Reshaping a nanobody against a Brevibacterium antitoxin

The surface this nanobody covered on its target, an antitoxin from Brevibacterium, was largely helical and rich in small and hydrophobic side chains. The structures and binding outcomes described here all came from computation, not measurement.

Target sequence: MTGSDSSRDDYSAGRRRSRRNSPNFDRENIREELARILQRAQAVASTPRDDFVAGAPSYDVASMVIIRLASLTERAEFAPWLDELTPMEVTAIRATRNIAAHAGYTAVNNEVFWNAVTVRVPEIIGRLLKH

Starting nanobody: EVQLVESGGGLVQAGGSLRLFCAASGFTLSNLYMAWLRQAPGKRREWVALISNDGSTDYADSVKDRFTISRDNAKNTVSLQMNSLKPEDTAIYFCARLDGLDFDLWGQGTQVTVSS

Modelled complex:
């Protein structure tokens, strides 16, 4: 990734840099996104399970949690983190995004989706944040 | 009792085709996401194809345009049509059910061997 936004990051040092992909910058961006996803998953967990149906606000937040997590696994700068996940976990996350994006869970599937967002996502993010 | 049973594997020459079948018993697969995965000798199990409850599909890049996953809800089956087979497709192929963020039910697998 290049930042030839010649404005900010170079001013105190005065100088020129080739294109650089700063591992610390990418790592902090990934950690910030993980923290935001976790915060939203925790917010869903704080709402009543009985309200969790398609069309409810908590369901929309849960859908966003899965969509953002799956998209994160597809970003190039996330590649160092993929070793903290199994290929099966990655496949399952992306498949669950497909379900969430299209809606259409039955009541039984809503219970599975609730557990995925409120239990499994926090467990996965906890592992990733220790990376 | 709940199980998945794969069939249709065998020995085939490179360039050939096979069709795998996965029969579900003890539950109905029509509202579930189903997948085919494979495991080559000495390698980790990898996903191959996925089919959603609405019929949408996704494929690993290595098999795209050669493999087709489909479902037959009336027969409670999922199938995998494999065309233009290559020696690197040699593996045990597994059918699996996706339940949340887990593949929670697997068949015992069916062997596919592609000779050059």
């Amino acid at each position: 990734m290049t930042g030839s936004d010649s404005s900010r990051d170079d001013y105190s040092a005065g100088r020129r840099r080739s294109r650089r992909n700063s591992p610390n910058f990418d790592r902090e961006n990934i950690r910030e996104e993980l923290a935001r996803i976790l915060q939203r998953a925790q917010a869903v967990a704080s709402t009543p399970r009985d309200d969790f149906v398609a069309g409810a606000p908590s369901y929309d937040v849960a859908s966003m949690v899965i969509i953002r997590l799956a998209s994160l696994t597809e970003r190039a700068e996330f590649a160092p983190w993929l070793d903290e996940l199994t290929p099966m976990e990655v496949t399952a996350i992306r498949a669950t995004r497909n379900i969430a994006a299209h809606a259409g869970y039955t009541a039984v599937n809503n219970e599975v989706f609730w557990n995925a967002v409120t239990v499994r996502v926090p467990e996965i993010i906890g592992r990733l944040l220790k990376h | 009792e709940v199980q998945l049973v794969e069939s249709g594997g065998g020995l085939v020459q490179a360039g050939g085709s096979l069709r795998l079948f996965c029969a579900a018993s003890g539950f109905t697969l029509s509202n579930l996401y189903m997948a085919w995965l494979r495991q080559a000798p000495g390698k980790r199990r990898e996903w191959v194809a996925l089919i959603s409850n609405d019929g949408s599909t996704d494929y690993a890049d290595s098999v795209k345009d050669r493999f087709t996953i489909s479902r037959d809800n009336a027969k409670n089956t999922v199938s995998l049509q494999m065309n233009s087979l290559k020696p690197e497709d040699t593996a045990i192929y597994f059918c699996a059910r996706l339940d949340g963020l887990d593949f929670d039910l697997w068949g015992q697998g069916t062997q596919v061997t592609v000779s050059s």

Residues are numbered sequentially along each chain, without an antibody scheme. At the start, the binder's framework residues Leu37, Trp47 and Trp106 joined Phe103 of CDR3 in covering the target's Met88 and Thr91. Binder Leu50 and Leu98 rested on target Ala95, and binder Asp102 formed a salt bridge with target Arg120. Each variant was built on the best design so far, the incumbent, and compared with it.

The first mutation, Leu101Glu in CDR3, was predicted to weaken binding severely. The leucine had nestled among the target's Ile93, Thr96, Ala116 and Arg120, whereas the variant yielded no reliable pose. Burying a carboxylate in this mostly nonpolar site probably cost more than the nearby arginine could repay.

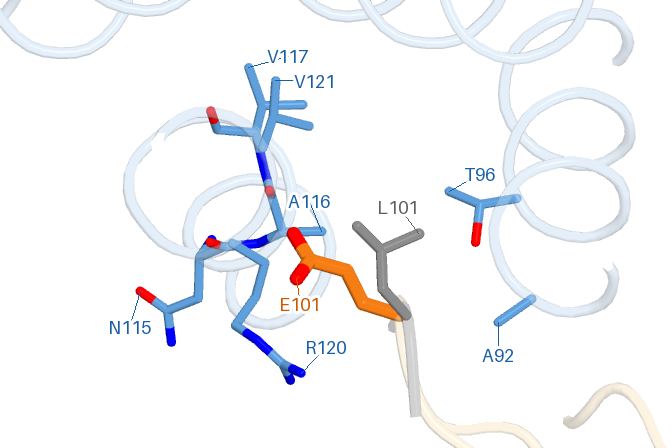
Leu101Glu laid onto the earlier pose near target Thr96, Ala116 and Arg120, with the old side chain gray, the new one orange and target residues blue. The close-ups each come from a single predicted structure, whose polar contacts are dashed; some don't hold up in repeat predictions, and the text doesn't count them.

Tyr33Asn in CDR1 and Asp58Phe in CDR2 together came out ahead in the prediction. The tyrosine had touched the target's Ala95, Asn98 and Ile99 and hydrogen-bonded to the Ile99 backbone; asparagine kept only the packing on Ile99. Phenylalanine grazed target Asn98, where aspartate had made no lasting contact. These contacts did not explain the gain, and neither mutation could be credited alone. Both were carried forward.

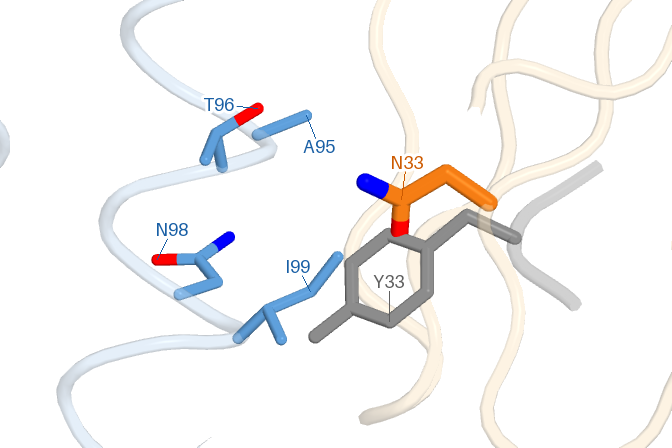
Tyr33Asn beside the target's Ala95, Asn98 and Ile99.

Asn53Gln, in CDR2, was predicted to strengthen binding. Asparagine had only brushed target Ile99. Glutamine reached a target loop, hydrogen-bonding to the Gly104 backbone and lying against Tyr105, Thr106 and Asn109. Its extra methylene probably brought the amide within range of that loop. Binder Leu50 also gained contact with target Ile99, while binder Asp99 eased off target Val112. This became the incumbent, in which Phe58 lay against the target's Asn98, Ile99 and His102.

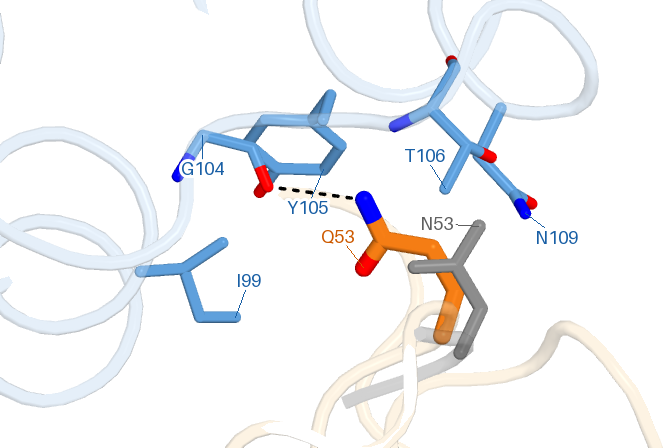
Asn53Gln, with the old binder laid onto the new pose, near target Gly104, Tyr105, Thr106 and Asn109.

With Leu50Asn and Phe58Gly, the modelled interface deteriorated sharply. Both CDR2 residues had covered target Ile99, and their replacements made only glancing contacts. Binder Gln53 also lost its packing on target Tyr105 and Thr106. Stripping nonpolar bulk from around the isoleucine was a plausible cause.

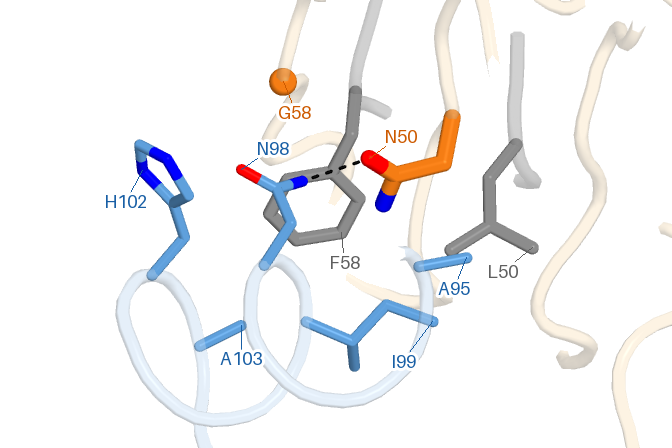
Phe58Gly and Leu50Asn near the target's Asn98, Ile99 and His102.

Ser56Asn in CDR2 with Gly100Pro in CDR3 left predicted binding essentially unchanged. Serine had skimmed target Ala103, whereas asparagine hydrogen-bonded to target His102. Proline kept glycine's backbone hydrogen bond to target Thr96 and added packing on Phe113 and Ala116. Losses elsewhere, including a backbone hydrogen bond from binder Asn31 to target Asn109, may have offset these gains. The incumbent stayed.

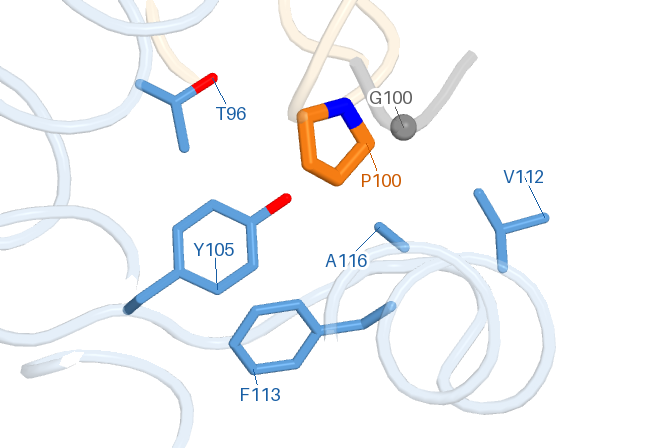
Gly100Pro among the target's Thr96, Phe113 and Ala116.

Reverting two CDR2 positions, through Gln53Asn and Phe58Asp, underperformed in silico. The shorter amide left the target loop and settled on target Ile99, while aspartate gave up the ring's contacts with target Asn98, Ile99 and His102. Both reach and nonpolar cover appeared to have suffered.

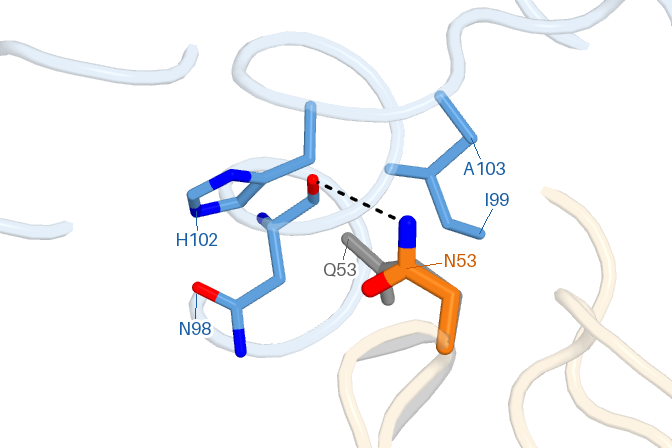
Gln53Asn, with the old binder laid onto the new pose, near target Ile99, His102 and Ala103.

Gln53Ser with Phe58Asp likewise came out behind in the prediction. Serine made no persistent contact, and aspartate merely brushed target Asn98. Serine can form hydrogen bonds, but it was presumably too short to replace glutamine's bond to the target backbone.

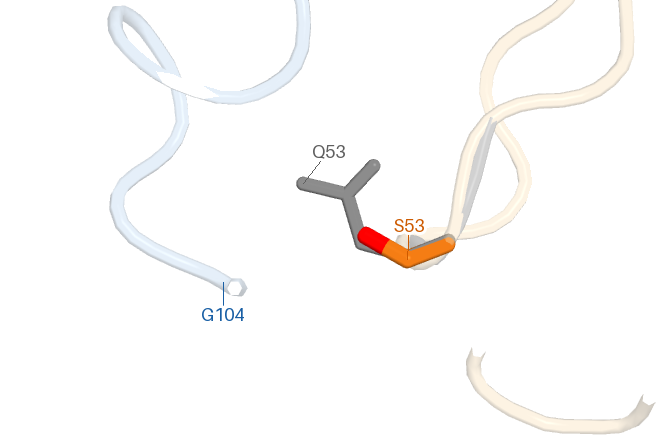
Gln53Ser, with the old binder laid onto the new pose, near target Gly104.

The combination of Asn33Tyr, Gln53Ser, Phe58Asp and Asp99Ser was predicted to diminish binding. Tyrosine regained target Ala95 alongside Ile99, but not its original hydrogen bond. Binder positions 53 and 58 lost their hold on the target, and Ser99 grazed target Val112 just as aspartate had. Restoring the ring at 33 apparently could not make up for the CDR2 losses.

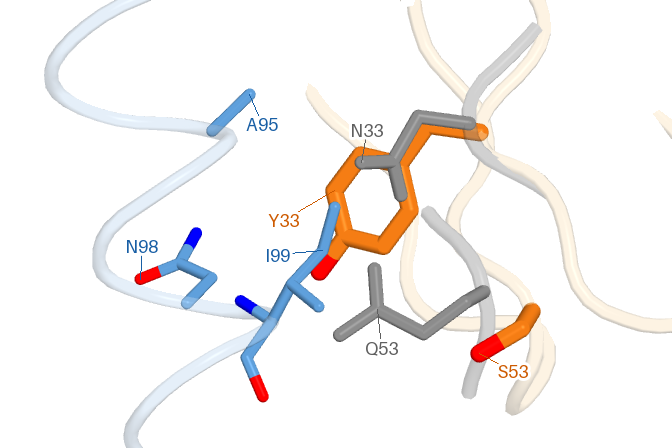
Gln53Ser and Asn33Tyr, with the old binder laid onto the new pose, near target Ala95, Asn98 and Ile99.

A variant carrying Asn33Trp, Ser56Asp, Phe58Tyr and Leu101Ile underperformed badly in silico. It produced no dependable pose, so its new contacts could not be read. Tryptophan may have crowded target Ile99, or isoleucine may have fitted poorly where leucine had met target Ile93 and Ala116, but the mutations could not be separated.

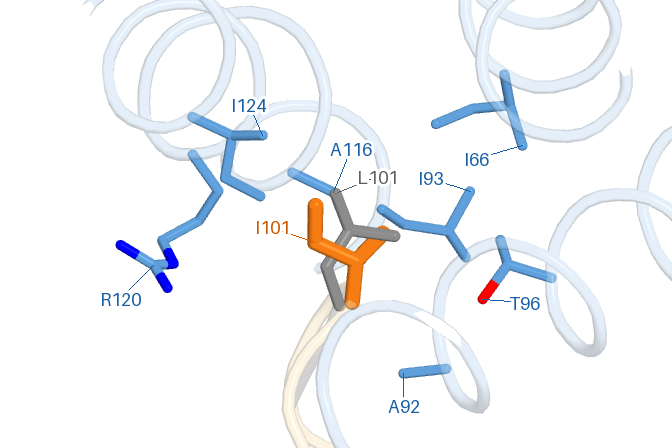
Leu101Ile near the target's Ile93, Thr96, Ala116 and Arg120.

Asn33Phe, Gln53Ser, Asp54Thr and Leu101Ile were together predicted to weaken binding greatly. Again the pose was too uncertain to interpret. The variant altered both Gln53 and Asp54, which had rested on target Thr106, and shared with the previous one an aromatic residue at 33 and isoleucine at 101. Any of these might have contributed.

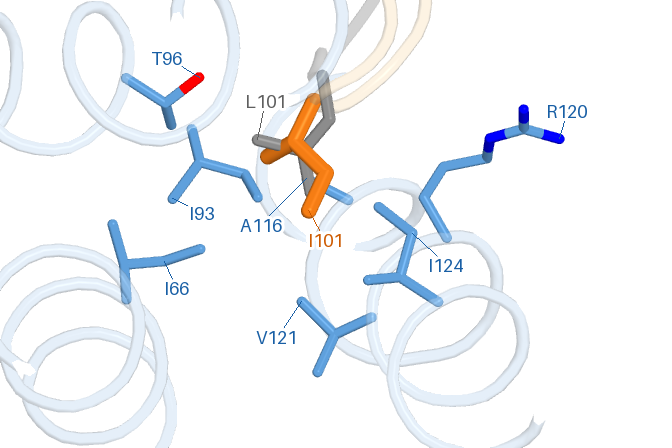
Leu101Ile near the target's Ile66, Ile93, Ala116 and Val121.

The modelled interface improved when Ser56Asn and Gly100Pro were joined by the CDR3 mutations Asp102Glu and Asp104Thr. Proline now sat against the target's Tyr105, Val112 and Phe113, a hydrophobic patch suited to its ring, and the backbone hydrogen bond to target Thr96 passed to binder Leu101. Asn56 lightly touched target His102 and Ala103, Glu102 kept the salt bridge to target Arg120, and Thr104, like the aspartate before it, had no stable contact. Since the first pair had been neutral alone, the added pair seemed to tip the balance, perhaps by adjusting how CDR3 sat. All four entered the incumbent.

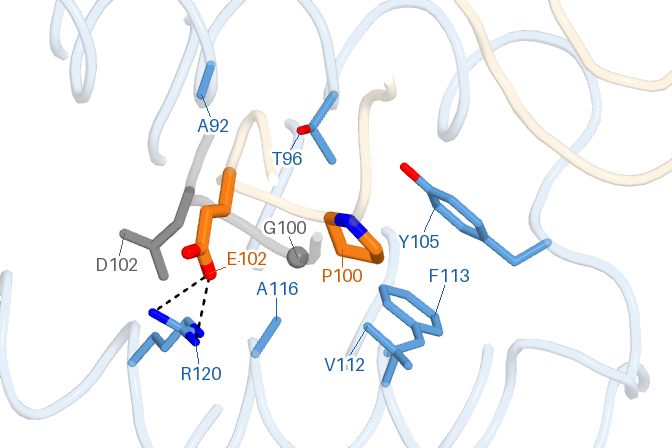
Gly100Pro and Asp102Glu with the target's Tyr105, Val112, Phe113 and Arg120.

Asn31Arg, Ser52Leu, Phe58Gln and Leu101Ile fell far behind in the prediction. Arg31 and Leu52, like the residues they replaced, touched the target only lightly, and Gln58 lost the ring's packing on target Asn98 and His102. Isoleucine kept much of leucine's site but exchanged target Ile66 for Arg120 and Val121. Binder Leu50 came away from target Ile99 and binder Gln53 from target Thr106 and Asn109, suggesting that CDR2 had been unseated.

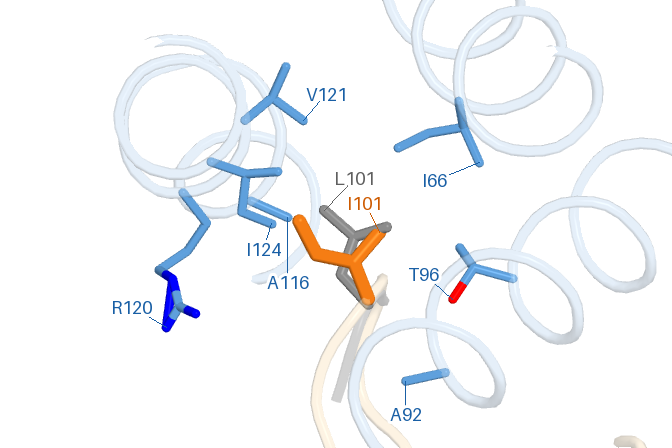
Leu101Ile among the target's Ile66, Thr96, Ala116, Arg120 and Val121.

Leu98Tyr with Pro100Ser, both in CDR3, was predicted to diminish binding substantially. Leucine had fitted against the target's Ala92 and Ala95, whereas tyrosine hydrogen-bonded to target Thr96. Serine left proline's aromatic neighbours and bonded to the backbone of target Val112. The pose shifted, taking binder Leu37 off target Met88 and bringing binder Arg44 near the like charge of target Arg94. The new hydrogen bonds seemed a poor trade for the lost fit.

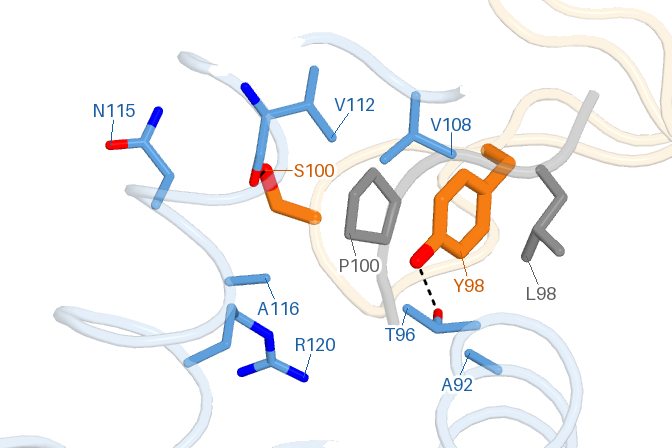
Pro100Ser and Leu98Tyr near the target's Ala92, Thr96, Val112 and Ala116.

Ser52Trp alone, in CDR2, made the modelled interface deteriorate steeply. Serine had just touched target Ile99, while tryptophan pressed onto target Ala95 and Asn98. As in the variant containing Leu52, binder Leu50 lost target Ile99 and binder Gln53 lost target Thr106 and Asn109. A bulky residue here probably acted as a wedge, making contacts at its neighbours' expense.

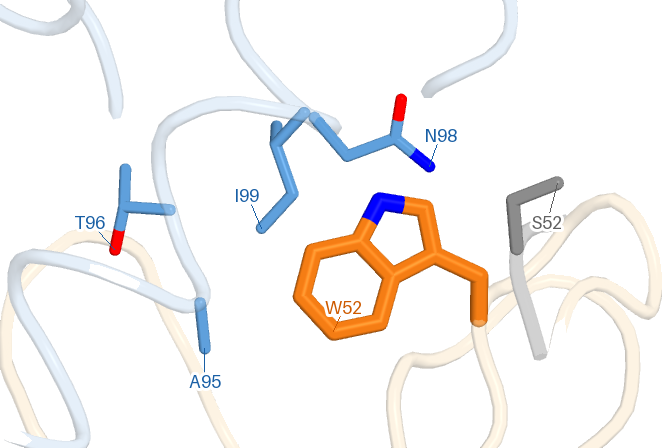
Ser52Trp against the target's Ala95, Asn98 and Ile99.

Asn33Asp and Phe58Asp were predicted to weaken binding. Asp33 still met target Ile99, but Asp58 only skimmed target Asn98 and His102, where the ring had packed. Binder Gln53 also lost its loop contacts. Placing a charge against isoleucine and removing aromatic cover could each have hurt.

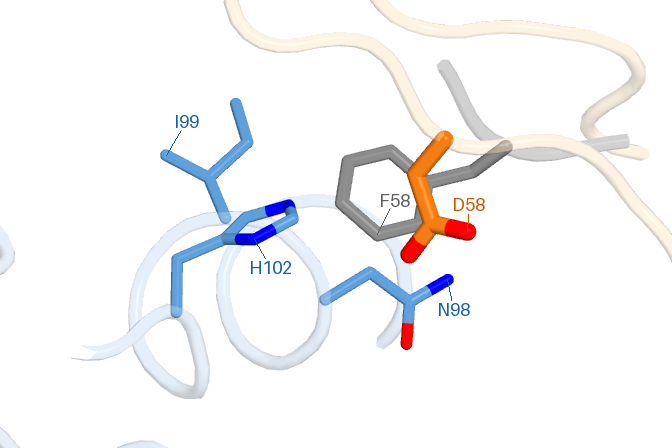
Phe58Asp near the target's Asn98, Ile99 and His102.

Met34Ile in CDR1 with Gln53Arg outperformed the incumbent in silico. Glutamine had hydrogen-bonded to target Thr106 and Asn109. Arginine bonded to the Thr106 backbone and lay along Thr106, Ala107 and Val108, a role suited to its long stem and hydrogen-donating tip. Binder Leu32 also gained contact with target Val108. Neither residue at 34 engaged the target, although an internal effect could not be excluded. Both mutations were kept.

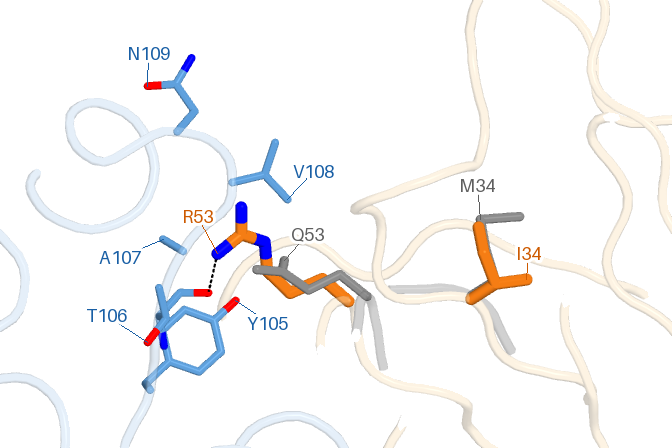
Gln53Arg and Met34Ile, with the target's Thr106, Ala107 and Val108.

Leu50Gly with Pro100Lys came out far behind in the prediction, with no trustworthy pose. Glycine removed the side chain that had covered target Ala95 and Ile99, and lysine put a charge where proline had met target Tyr105, Val112 and Phe113. Either could have disrupted a hydrophobic contact.

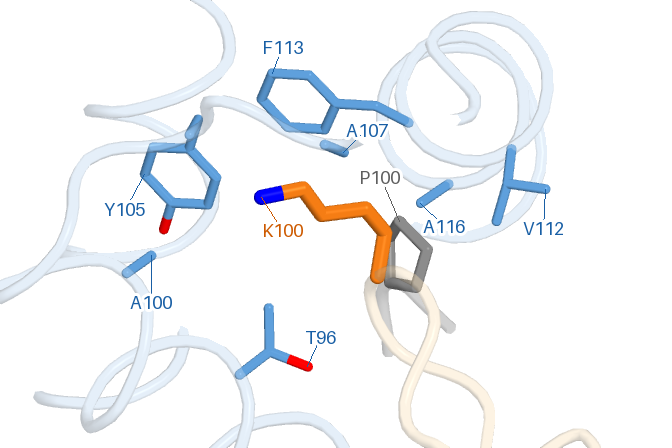
Pro100Lys near the target's Tyr105, Val112 and Phe113.

Leu98Tyr with Pro100Phe underperformed by a wide margin in silico. Phenylalanine packed extensively, reaching the target's Ile66, Tyr105, Phe113 and Ala116, but tyrosine abandoned target Ala92 and Ala95 for Ile99. The pose moved, again parting binder Leu37 from target Met88 and setting binder Arg44 near target Arg94. Both shifted variants carried Tyr98, hinting that it was too large for the space over the alanines.

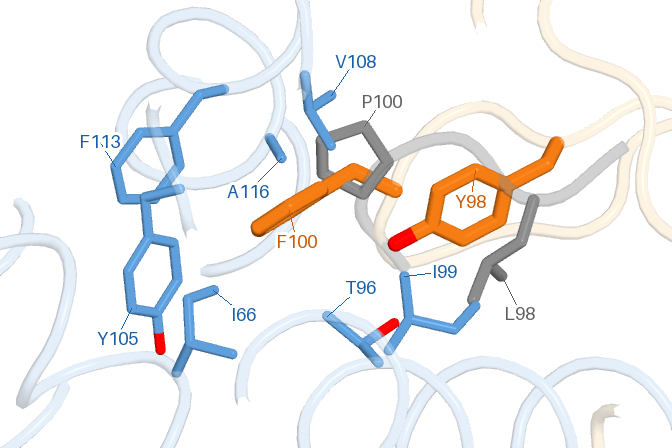
Pro100Phe and Leu98Tyr near the target's Thr96, Ile99, Tyr105 and Phe113.

The best design overall was the variant that introduced Met34Ile and Gln53Arg. It had a confidently modelled interface and was predicted to bind far better than the start, from which it differed by Tyr33Asn, Met34Ile, Asn53Arg, Ser56Asn, Asp58Phe, Gly100Pro, Asp102Glu and Asp104Thr.

Final nanobody: EVQLVESGGGLVQAGGSLRLFCAASGFTLSNLNIAWLRQAPGKRREWVALISRDGNTFYADSVKDRFTISRDNAKNTVSLQMNSLKPEDTAIYFCARLDPLEFTLWGQGTQVTVSS

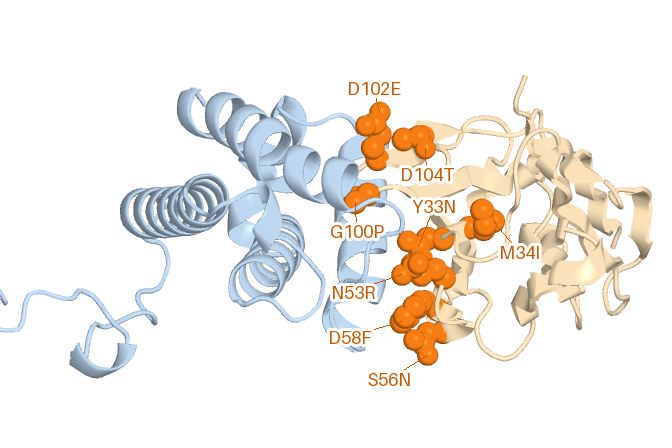
The whole final complex, with the target pale blue, the binder pale orange and side chains that differ from the start shown as orange spheres.

For this target, the predictions favored close nonpolar cover of the helices, with a long polar side chain reaching the adjoining loop. Binder Leu37, Trp47, Phe103 and Trp106 covered target Met88 and Thr91 without ever being mutated. Leucine suited binder position 98 over target Ala92 and Ala95, position 50 over Ala95 and Ile99, and position 101 among Ile66, Ile93, Thr96 and Ala116. The favored design also placed Phe58 against target Asn98, Ile99 and His102, Pro100 against target Tyr105, Val112 and Phe113, and the modest Asn33 and Ser52 beside target Ile99. At binder position 53, glutamine or arginine reached the loop around target Thr106. An acidic residue stayed at 102, though its salt bridge was not among the final contacts.

The predictions most directly disfavored glutamate at binder position 101, tryptophan at 52 and the shorter asparagine at 53. With less certainty, because the mutations came in groups, they also argued against isoleucine at 101, tyrosine at 98, and giving up Leu50, Phe58 or Pro100. Added bulk was best avoided wherever it pushed neighbouring binder residues off the target.